Side chains at the interface of a minibinder and an HNH nuclease domain-containing protein

The target was an HNH nuclease domain-containing protein, or possibly one domain of it: MNNRKKRDNKLYSVTRKQAYERDNGQCVICGYRAEQCHHIVFRSQGGLSDLRNLACLCMQCHNQAHGVFAKEIRKHLLEEIEKRTDEYEKMQN

The starting design was a 94-residue minibinder: NLLSSEVQRKLREKAERLIELIDELEDEGDEELSSLKELIQNQPIEGVSAKQMQDHLKLLKRIVKNMEFPPIEGAEEKKEKILETIEEMLEIAQ

Structure prediction before any mutation:
């Protein structure tokens, strides 16, 4: 594992918890219980574990994010997560 | 905050209408139509806020606008009906 991957894994251990807190344990797409922390730009595509690249999703919406509507869902999540993260960071300060 | 019982009832009625319209278009093995139906059918209506419902409906609208419908008679008219129904749901969820 190279140094960039090690650094991102350390970041993810923090930001994953922050994403669950920001998203209130709920799926960002449908509002059901979150079952995982999704990388909006996939790790396979160079996506990193910055908080603004993470969205909590239920399993069904995660499957859709990797399905035929992946492009539309990515755009939606980036827009929604930007707003949610701005609000979350204000509450932390 | 949370959707009222009356709003939930209206949204369920419109969601059922969406499924009916999509079923009239259904071409066996069409992955986009099947995935669209899943997004509609799996959306919780109870326990979600008006804002969450509005955001979901905007995603559905974006998806429908961008998708290729089956090359059958009346598909464009059905697409317009689907978009109209989504707009009605957005108005209901306000």
């Amino acid at each position: 594992m190279n140094n960039r991957k090690k650094r991102d894994n350390k970041l993810y251990s923090v930001t994953r918890k922050q994403a669950y807190e920001r998203d209130n344990g709920q799926c960002v797409i449908c509002g059901y219980r979150a079952e995982q922390c999704h990388h909006i730009v996939f790790r396979s595509q160079g996506g990193l574990s910055d908080l603004r690249n993470l969205a909590c999703l239920c399993m069904q919406c995660h499957n859709q994010a990797h399905g035929v509507f992946a492009k539309e869902i990515r755009k939606h999540l980036l827009e929604e997560i930007e707003k949610r993260t701005d609000e979350y960071e204000k509450m932390q300060n | 905050n949370l959707l009222s019982s009356e709003v939930q009832r209206k949204l369920r009625e419109k969601a059922e209408r969406l499924i009916e319209l999509i079923d009239e278009l259904e071409d066996e093995g069409d992955e986009e139509l099947s995935s669209l139906k899943e997004l509609i059918q799996n959306q919780p209506i109870e326990g979600v806020s008006a804002k969450q419902m509005q955001d979901h409906l905007k995603l559905l609208k974006r998806i429908v606008k961008n998708m290729e419908f089956p090359p059958i008679e009346g598909a464009e008219e059905k697409k317009e009906k689907i978009l109209e129904t989504i707009e009605e749901m957005l108005e209901i969820a306000q």

The site on the target included a hydrophobic patch around Val68 and Phe69, with Gln60 and Gln64 nearby, a loop with accessible backbone from Val28 to Tyr32, and a largely charged helical face from Glu72 onward. The binder's second helix lay against the patch and the glutamines, its following loop met the target's loop, and its third helix ran along the helical face. All structures and effects described here came from a predictive model, and real binding may differ. Each candidate was made from, and compared with, the best design so far, called the parent sequence.

The first candidate, E32D with E38D, was strongly disfavored by the calculation. In the binder's second helix, Glu32 had rested on target Val68 and Phe69, and Glu38 had hydrogen-bonded to target Gln64. Aspartate keeps the charge but is one carbon shorter, so reach may have mattered, although the model produced no reliable complex in which to check.

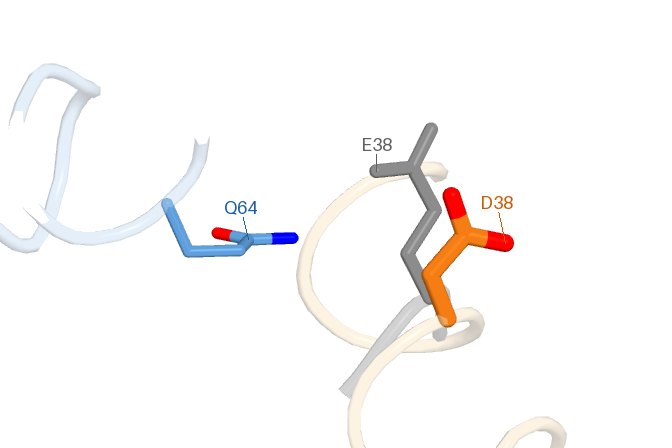
E38D beside target Gln64, with the old side chain in gray, the new one in orange and the target in blue. Dashes in these pictures mark polar contacts in a single prediction; only those that persist from model to model count as bonds in the text.

Q43W was predicted to be very harmful. Gln43, in the binder's loop, had sat against target Cys30 and hydrogen-bonded to its backbone. With tryptophan the binder could not be placed with confidence, perhaps because a bulky ring cannot substitute for a slim amide there.

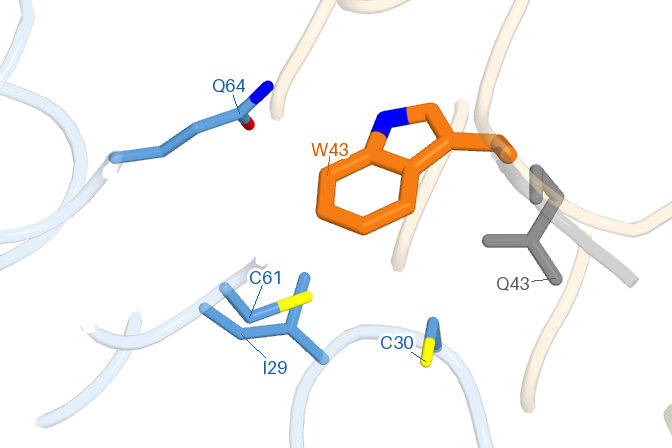
Q43W with target Ile29, Cys30, Cys61 and Gln64.

With L36R and N66V, predicted affinity was far lower. Binder Leu36, in the second helix, had leaned on target Phe69, whereas Asn66, in the third, only grazed target Glu72. No dependable binding mode emerged. A charge introduced at the hydrophobic patch is the likelier cause, but the mutations were not separated.

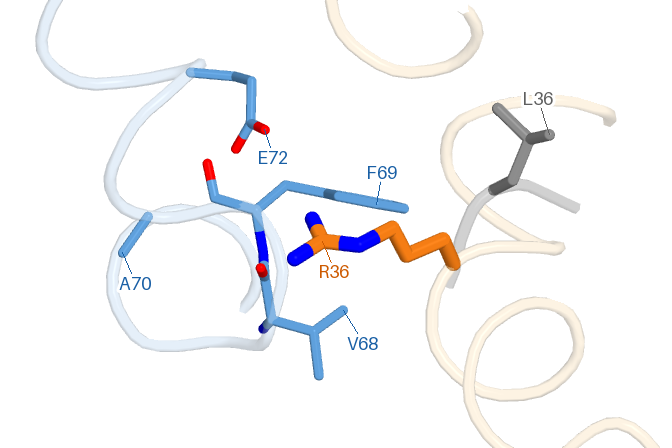
L36R near target Val68, Phe69, Ala70 and Glu72.

L59K made the design much less likely to bind, by the model. Leu59, in the binder's third helix, had nestled against target Ile73 and His76, and the lysine variant had no convincing placement. Burying a charged amine where a branched hydrocarbon had fitted was probably costly.

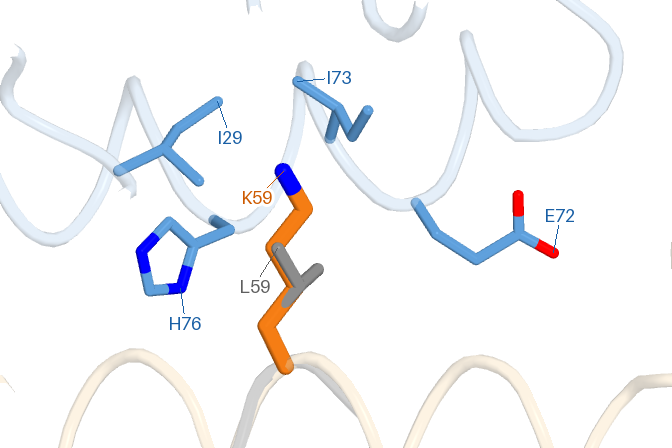
L59K among target Ile29, Glu72, Ile73 and His76.

The calculation heavily disfavored Q52D with L59F. From the third helix, binder Gln52 had hydrogen-bonded to target Arg84 and the backbone of Val28 and Ile29. Aspartate is shorter and cannot donate to backbone carbonyls, while phenylalanine may have crowded the space Leu59 had filled. The complex was too uncertain to distinguish these explanations.

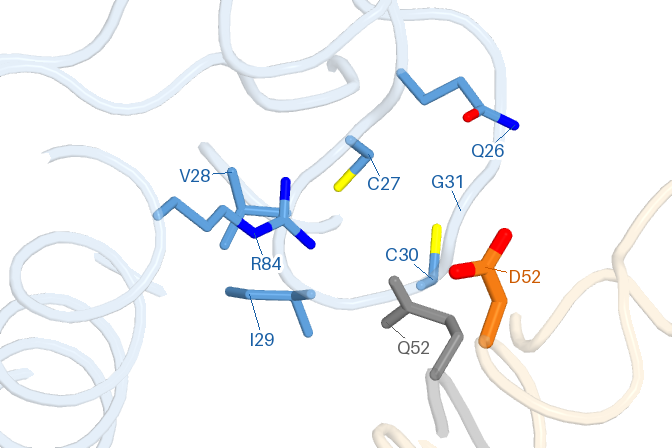
Q52D with the target loop from Gln26 to Gly31 and target Arg84.

P44R was predicted to be helpful. Pro44, in the binder's loop, had lain against target Cys30 and Tyr32. Arg44 formed a main-chain hydrogen bond with Cys30, bonded to the backbone of Gly31, and covered Gly31 and Tyr32. Proline has no hydrogen-bond donor, so arginine plausibly suited this exposed backbone better. Although binder Gln52 lost its contacts with target Val28, Ile29 and Cys30, this candidate became the parent sequence.

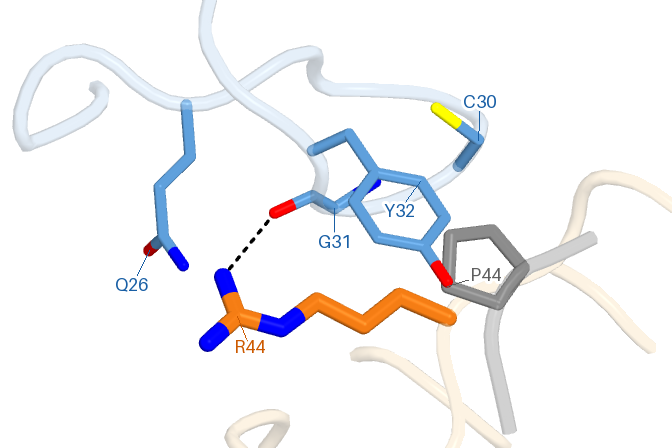
P44R beside target Gln26, Cys30, Gly31 and Tyr32.

Combining L59N and R62W lowered predicted affinity sharply, and left the binder's position unresolved. Arg62, in its third helix, had lain along target Glu72 and Lys75 and made a salt bridge with Glu79. Tryptophan cannot supply that charge, and asparagine offers target Ile73 little nonpolar surface, so either could have been responsible.

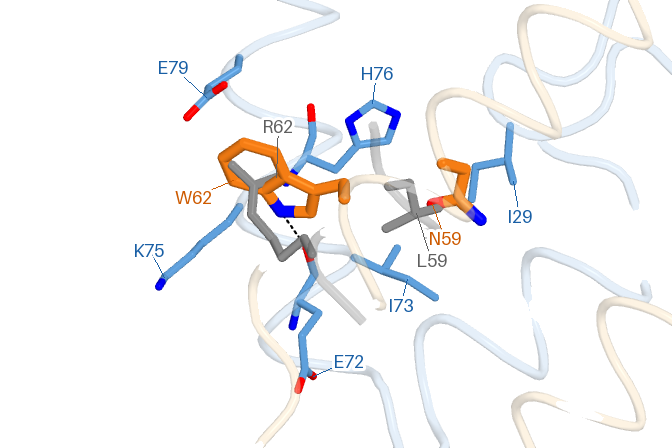
R62W and L59N facing target Glu72, Ile73, Lys75, His76 and Glu79.

The candidate carrying E31Y and R44E was far less likely to bind, by the model. Binder Glu31, in the second helix, had touched target Val68, but Tyr31 found no lasting contact. Glu44 lost arginine's hold on the target loop and merely brushed target Glu72. The whole binder had adopted a different pose, which made the two mutations hard to interpret individually.

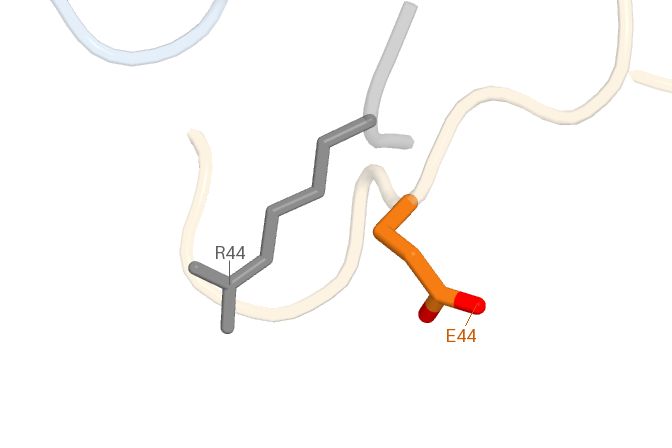
R44E on the binder, with no target residue near enough to draw.

S35R with L39V, both in the second helix, was predicted to be severely harmful. Binder Ser35 had made a backbone hydrogen bond with target Gln64 and touched Phe69, while Leu39 had rested on both. No trustworthy complex was obtained. Arginine may have been too large for serine's place, or valine too short for leucine's.

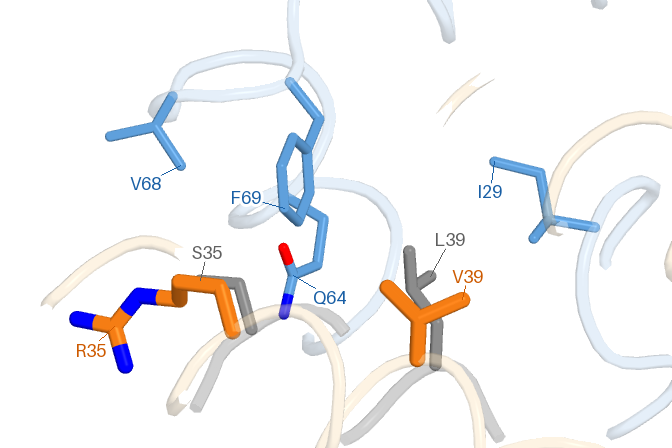
S35R and L39V with target Ile29, Gln64, Val68 and Phe69.

For R44L with D55Q, predicted affinity was much lower. Binder Leu44 kept none of arginine's contacts, and Gln43 lost its bond to target Cys30, although Ile45 now met target Tyr32. In the third helix, Asp55 had sat near the like charge of target Glu80, whereas Gln55 hydrogen-bonded to Glu80 and Arg84. That looked like an improvement, so the losses in the loop may have outweighed it.

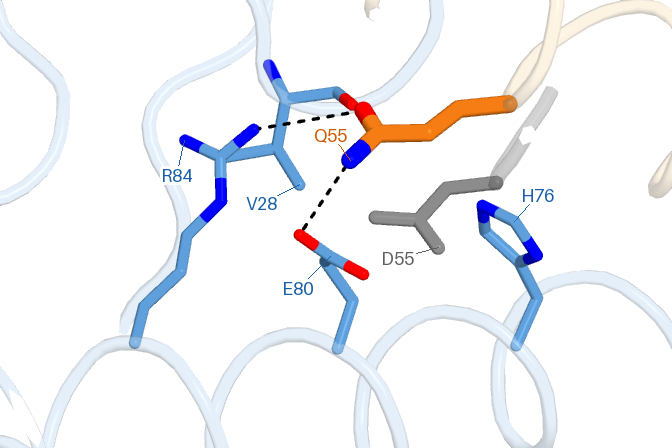
D55Q opposite target Val28, His76, Glu80 and Arg84.

E32Y was favored by the calculation. The binder's new Tyr32 lay on target Val68 and Phe69, just as Glu32 had. With the partners unchanged, the likely explanation is that an aromatic ring complements a hydrophobic patch better than an acidic side chain does. E32Y joined P44R in the parent sequence.

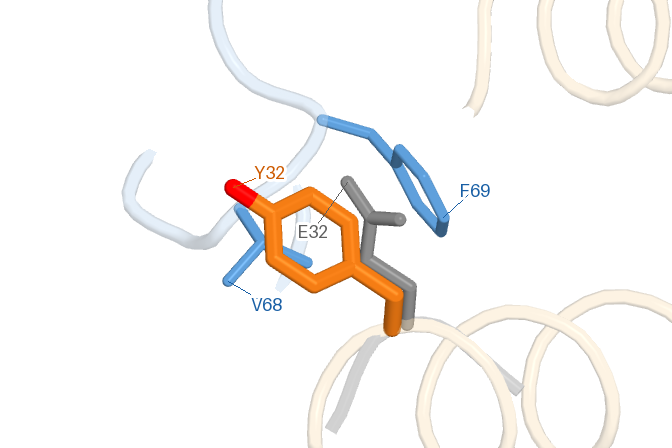
E32Y against target Val68 and Phe69.

R44Y gave a lower predicted affinity. Binder Tyr44 preserved the main-chain bond with target Cys30 and still covered Gly31 and Tyr32, but the hydrogen bond to the Gly31 backbone disappeared. Elsewhere, binder Val48 gained contact with target Gly31, and Arg62 left target Glu72. Arginine therefore seemed to contribute something beyond the removal of proline.

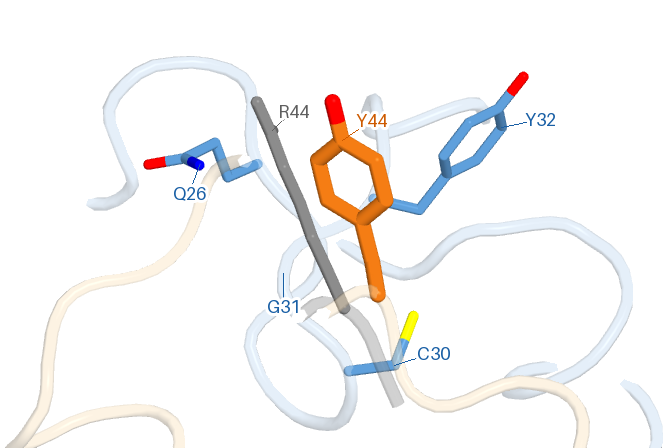
R44Y next to target Gln26, Cys30, Gly31 and Tyr32.

Together, S35N and R44Q were predicted to be harmful. Binder Asn35 retained serine's contacts, hydrogen-bonded further to target Gln64 and reached Val68. Gln44 stayed on the target loop but, like tyrosine, lacked the bond to Gly31. That shared loss may explain the result, though a cost from Asn35 could not be excluded.

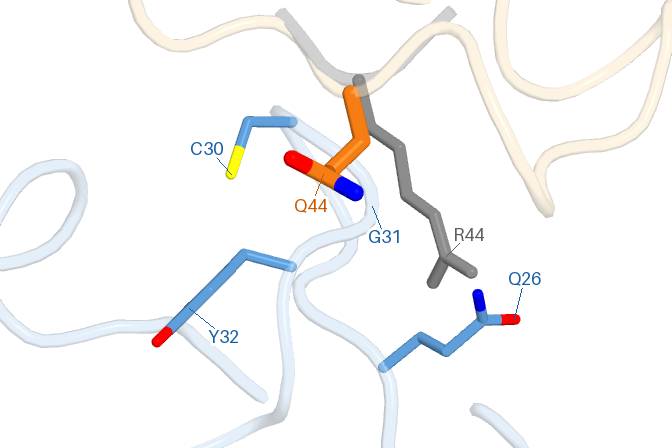
R44Q with target Gln26, Cys30, Gly31 and Tyr32.

L59K, tried again in the updated parent sequence, was strongly disfavored by the calculation. Replacing the leucine that met target Ile73 and His76 once more left no credible complex. The gains at binder positions 32 and 44 did not compensate.

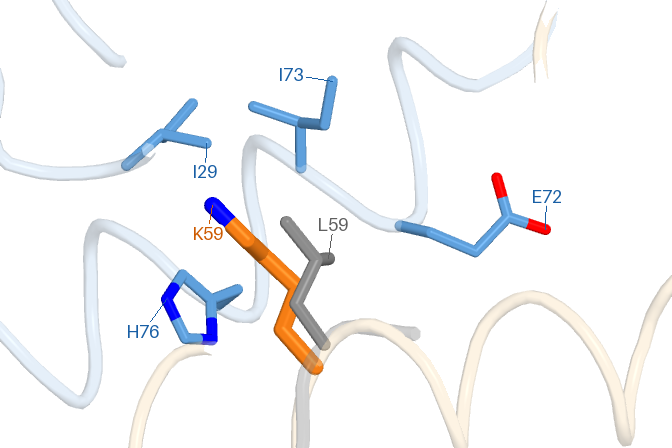
L59K near target Ile29, Glu72, Ile73 and His76.

N42H with D55S raised predicted affinity. In the second helix, binder His42 kept asparagine's hydrogen bond to target Gln60 and also fitted against Cys30, Tyr32, Cys58 and Gln60. Binder Ser55 replaced an acid beside target Glu80 with a small neutral residue that hydrogen-bonded to His76 and Glu80, presumably easing repulsion. Binder Gln52 also recovered its bonds to target Val28, Ile29 and Arg84. This comparison could not apportion the credit, and both mutations entered the parent sequence.

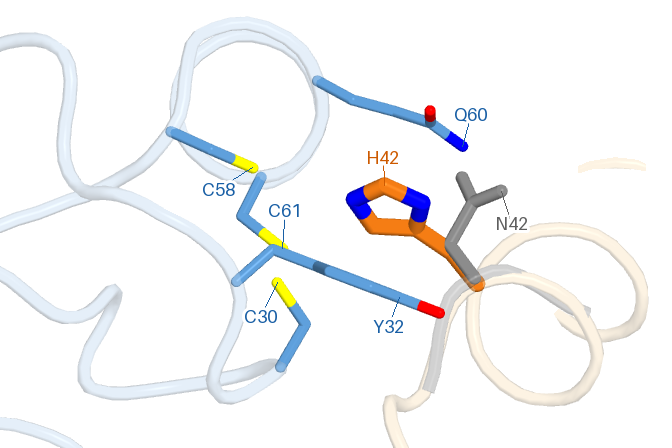
N42H among target Cys30, Tyr32, Cys58, Gln60 and Cys61.

H42N with L59I made binding much less likely, by the model. Binder Asn42 only skimmed target Cys30, Tyr32 and Gln60, where histidine had fitted closely. Ile59 met target Ile73 and His76 as leucine had, so its contacts revealed no defect, although isoleucine branches nearer the backbone and presents a different shape.

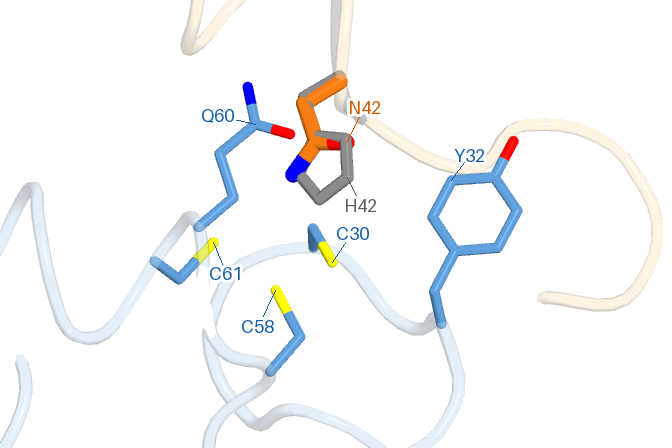
H42N beside target Cys30, Tyr32, Cys58, Gln60 and Cys61.

The calculation disfavored L59Q. Binder Gln59 remained against target His76 but lost Ile73, and Gln52 gave up its bonds to target Val28, Ile29 and Arg84. Leucine's nonpolar fit may thus have helped to seat the third helix, supporting contacts two turns away.

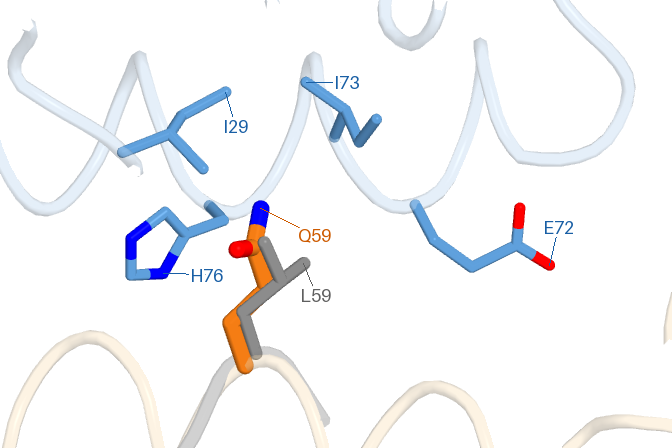
L59Q facing target Ile29, Glu72, Ile73 and His76.

A15R with E16D was predicted to be harmless but brought no gain, and the parent sequence was kept. Both positions lay in the binder's first helix and had no persistent contact with the target before or after, which probably explains the tolerance.

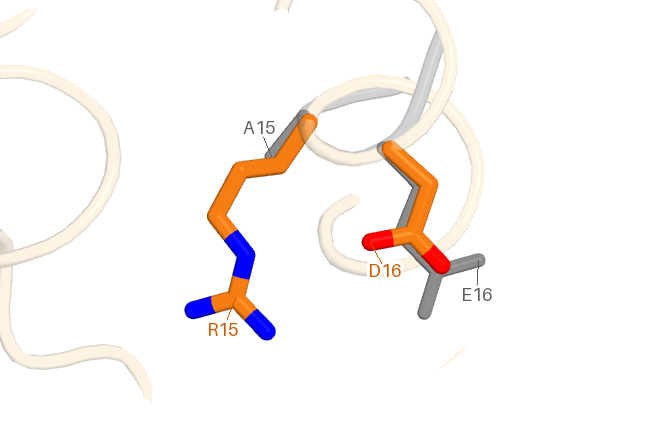
A15R and E16D on the binder, with no target residue within drawing range.

H42N alone left predicted affinity about the same, and His42 stayed in the parent sequence. Binder Asn42 still touched and hydrogen-bonded to target Gln60, while losing Cys30, Tyr32 and Cys58. Histidine's extra contacts apparently added little, which pointed to D55S as the main source of their joint gain. It also suggested that the large loss with H42N and L59I came from isoleucine, alone or in combination.

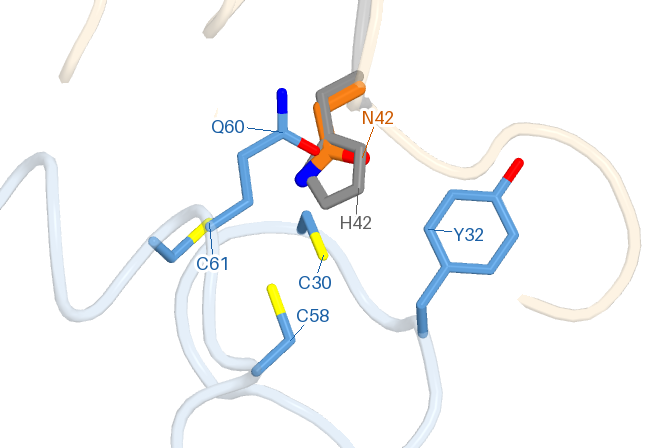
H42N with target Cys30, Tyr32, Cys58, Gln60 and Cys61.

The best design overall carried E32Y, N42H, P44R and D55S. Its interface was modelled with confidence, and its predicted affinity was far higher than that of the starting design.

Its sequence was: NLLSSEVQRKLREKAERLIELIDELEDEGDEYLSSLKELIQHQRIEGVSAKQMQSHLKLLKRIVKNMEFPPIEGAEEKKEKILETIEEMLEIAQ

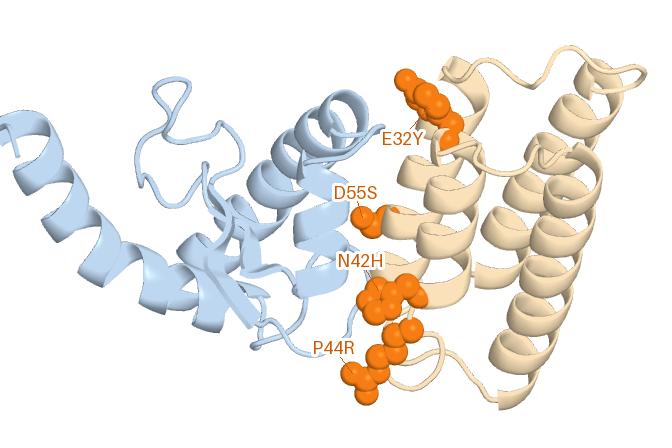
The whole final complex, with the target in pale blue, the binder in pale orange and side chains that differ from the start as orange spheres.

Taken together, the predictions favored a binder that covered target Val68 and Phe69 with nonpolar surface, using tyrosine at binder position 32 alongside Leu36, Ile63 and Met67. At the target's loop they favored hydrogen-bonding side chains able to reach the backbone, namely binder Gln43, Arg44 and Gln52, joined in the final model by the untested His56. Binder Ser35, Glu38 and Leu39 met target Gln64, and position 42 accepted either histidine or asparagine as a partner for target Gln60. Along the target's helical face, the preferred binder had leucine at 59 against Ile73 and His76, a small neutral hydroxyl at 55 beside Glu80, and Lys51 and Arg62 paired with target Glu87 and Glu79, respectively.

The clearest changes to avoid, by the model, were lysine or glutamine at binder position 59, tryptophan at 43 and tyrosine in place of Arg44, each tested alone. Every other candidate that replaced Leu59 or Arg44 was also disfavored, as were those that shortened the second helix's contacting acids or put arginine beside target Phe69, although these involved paired mutations. Above all, the predictions favored leucine's particular shape at 59, hydrogen bonds to the target's exposed loop, an aromatic ring on its hydrophobic patch, and no acid facing its Glu80.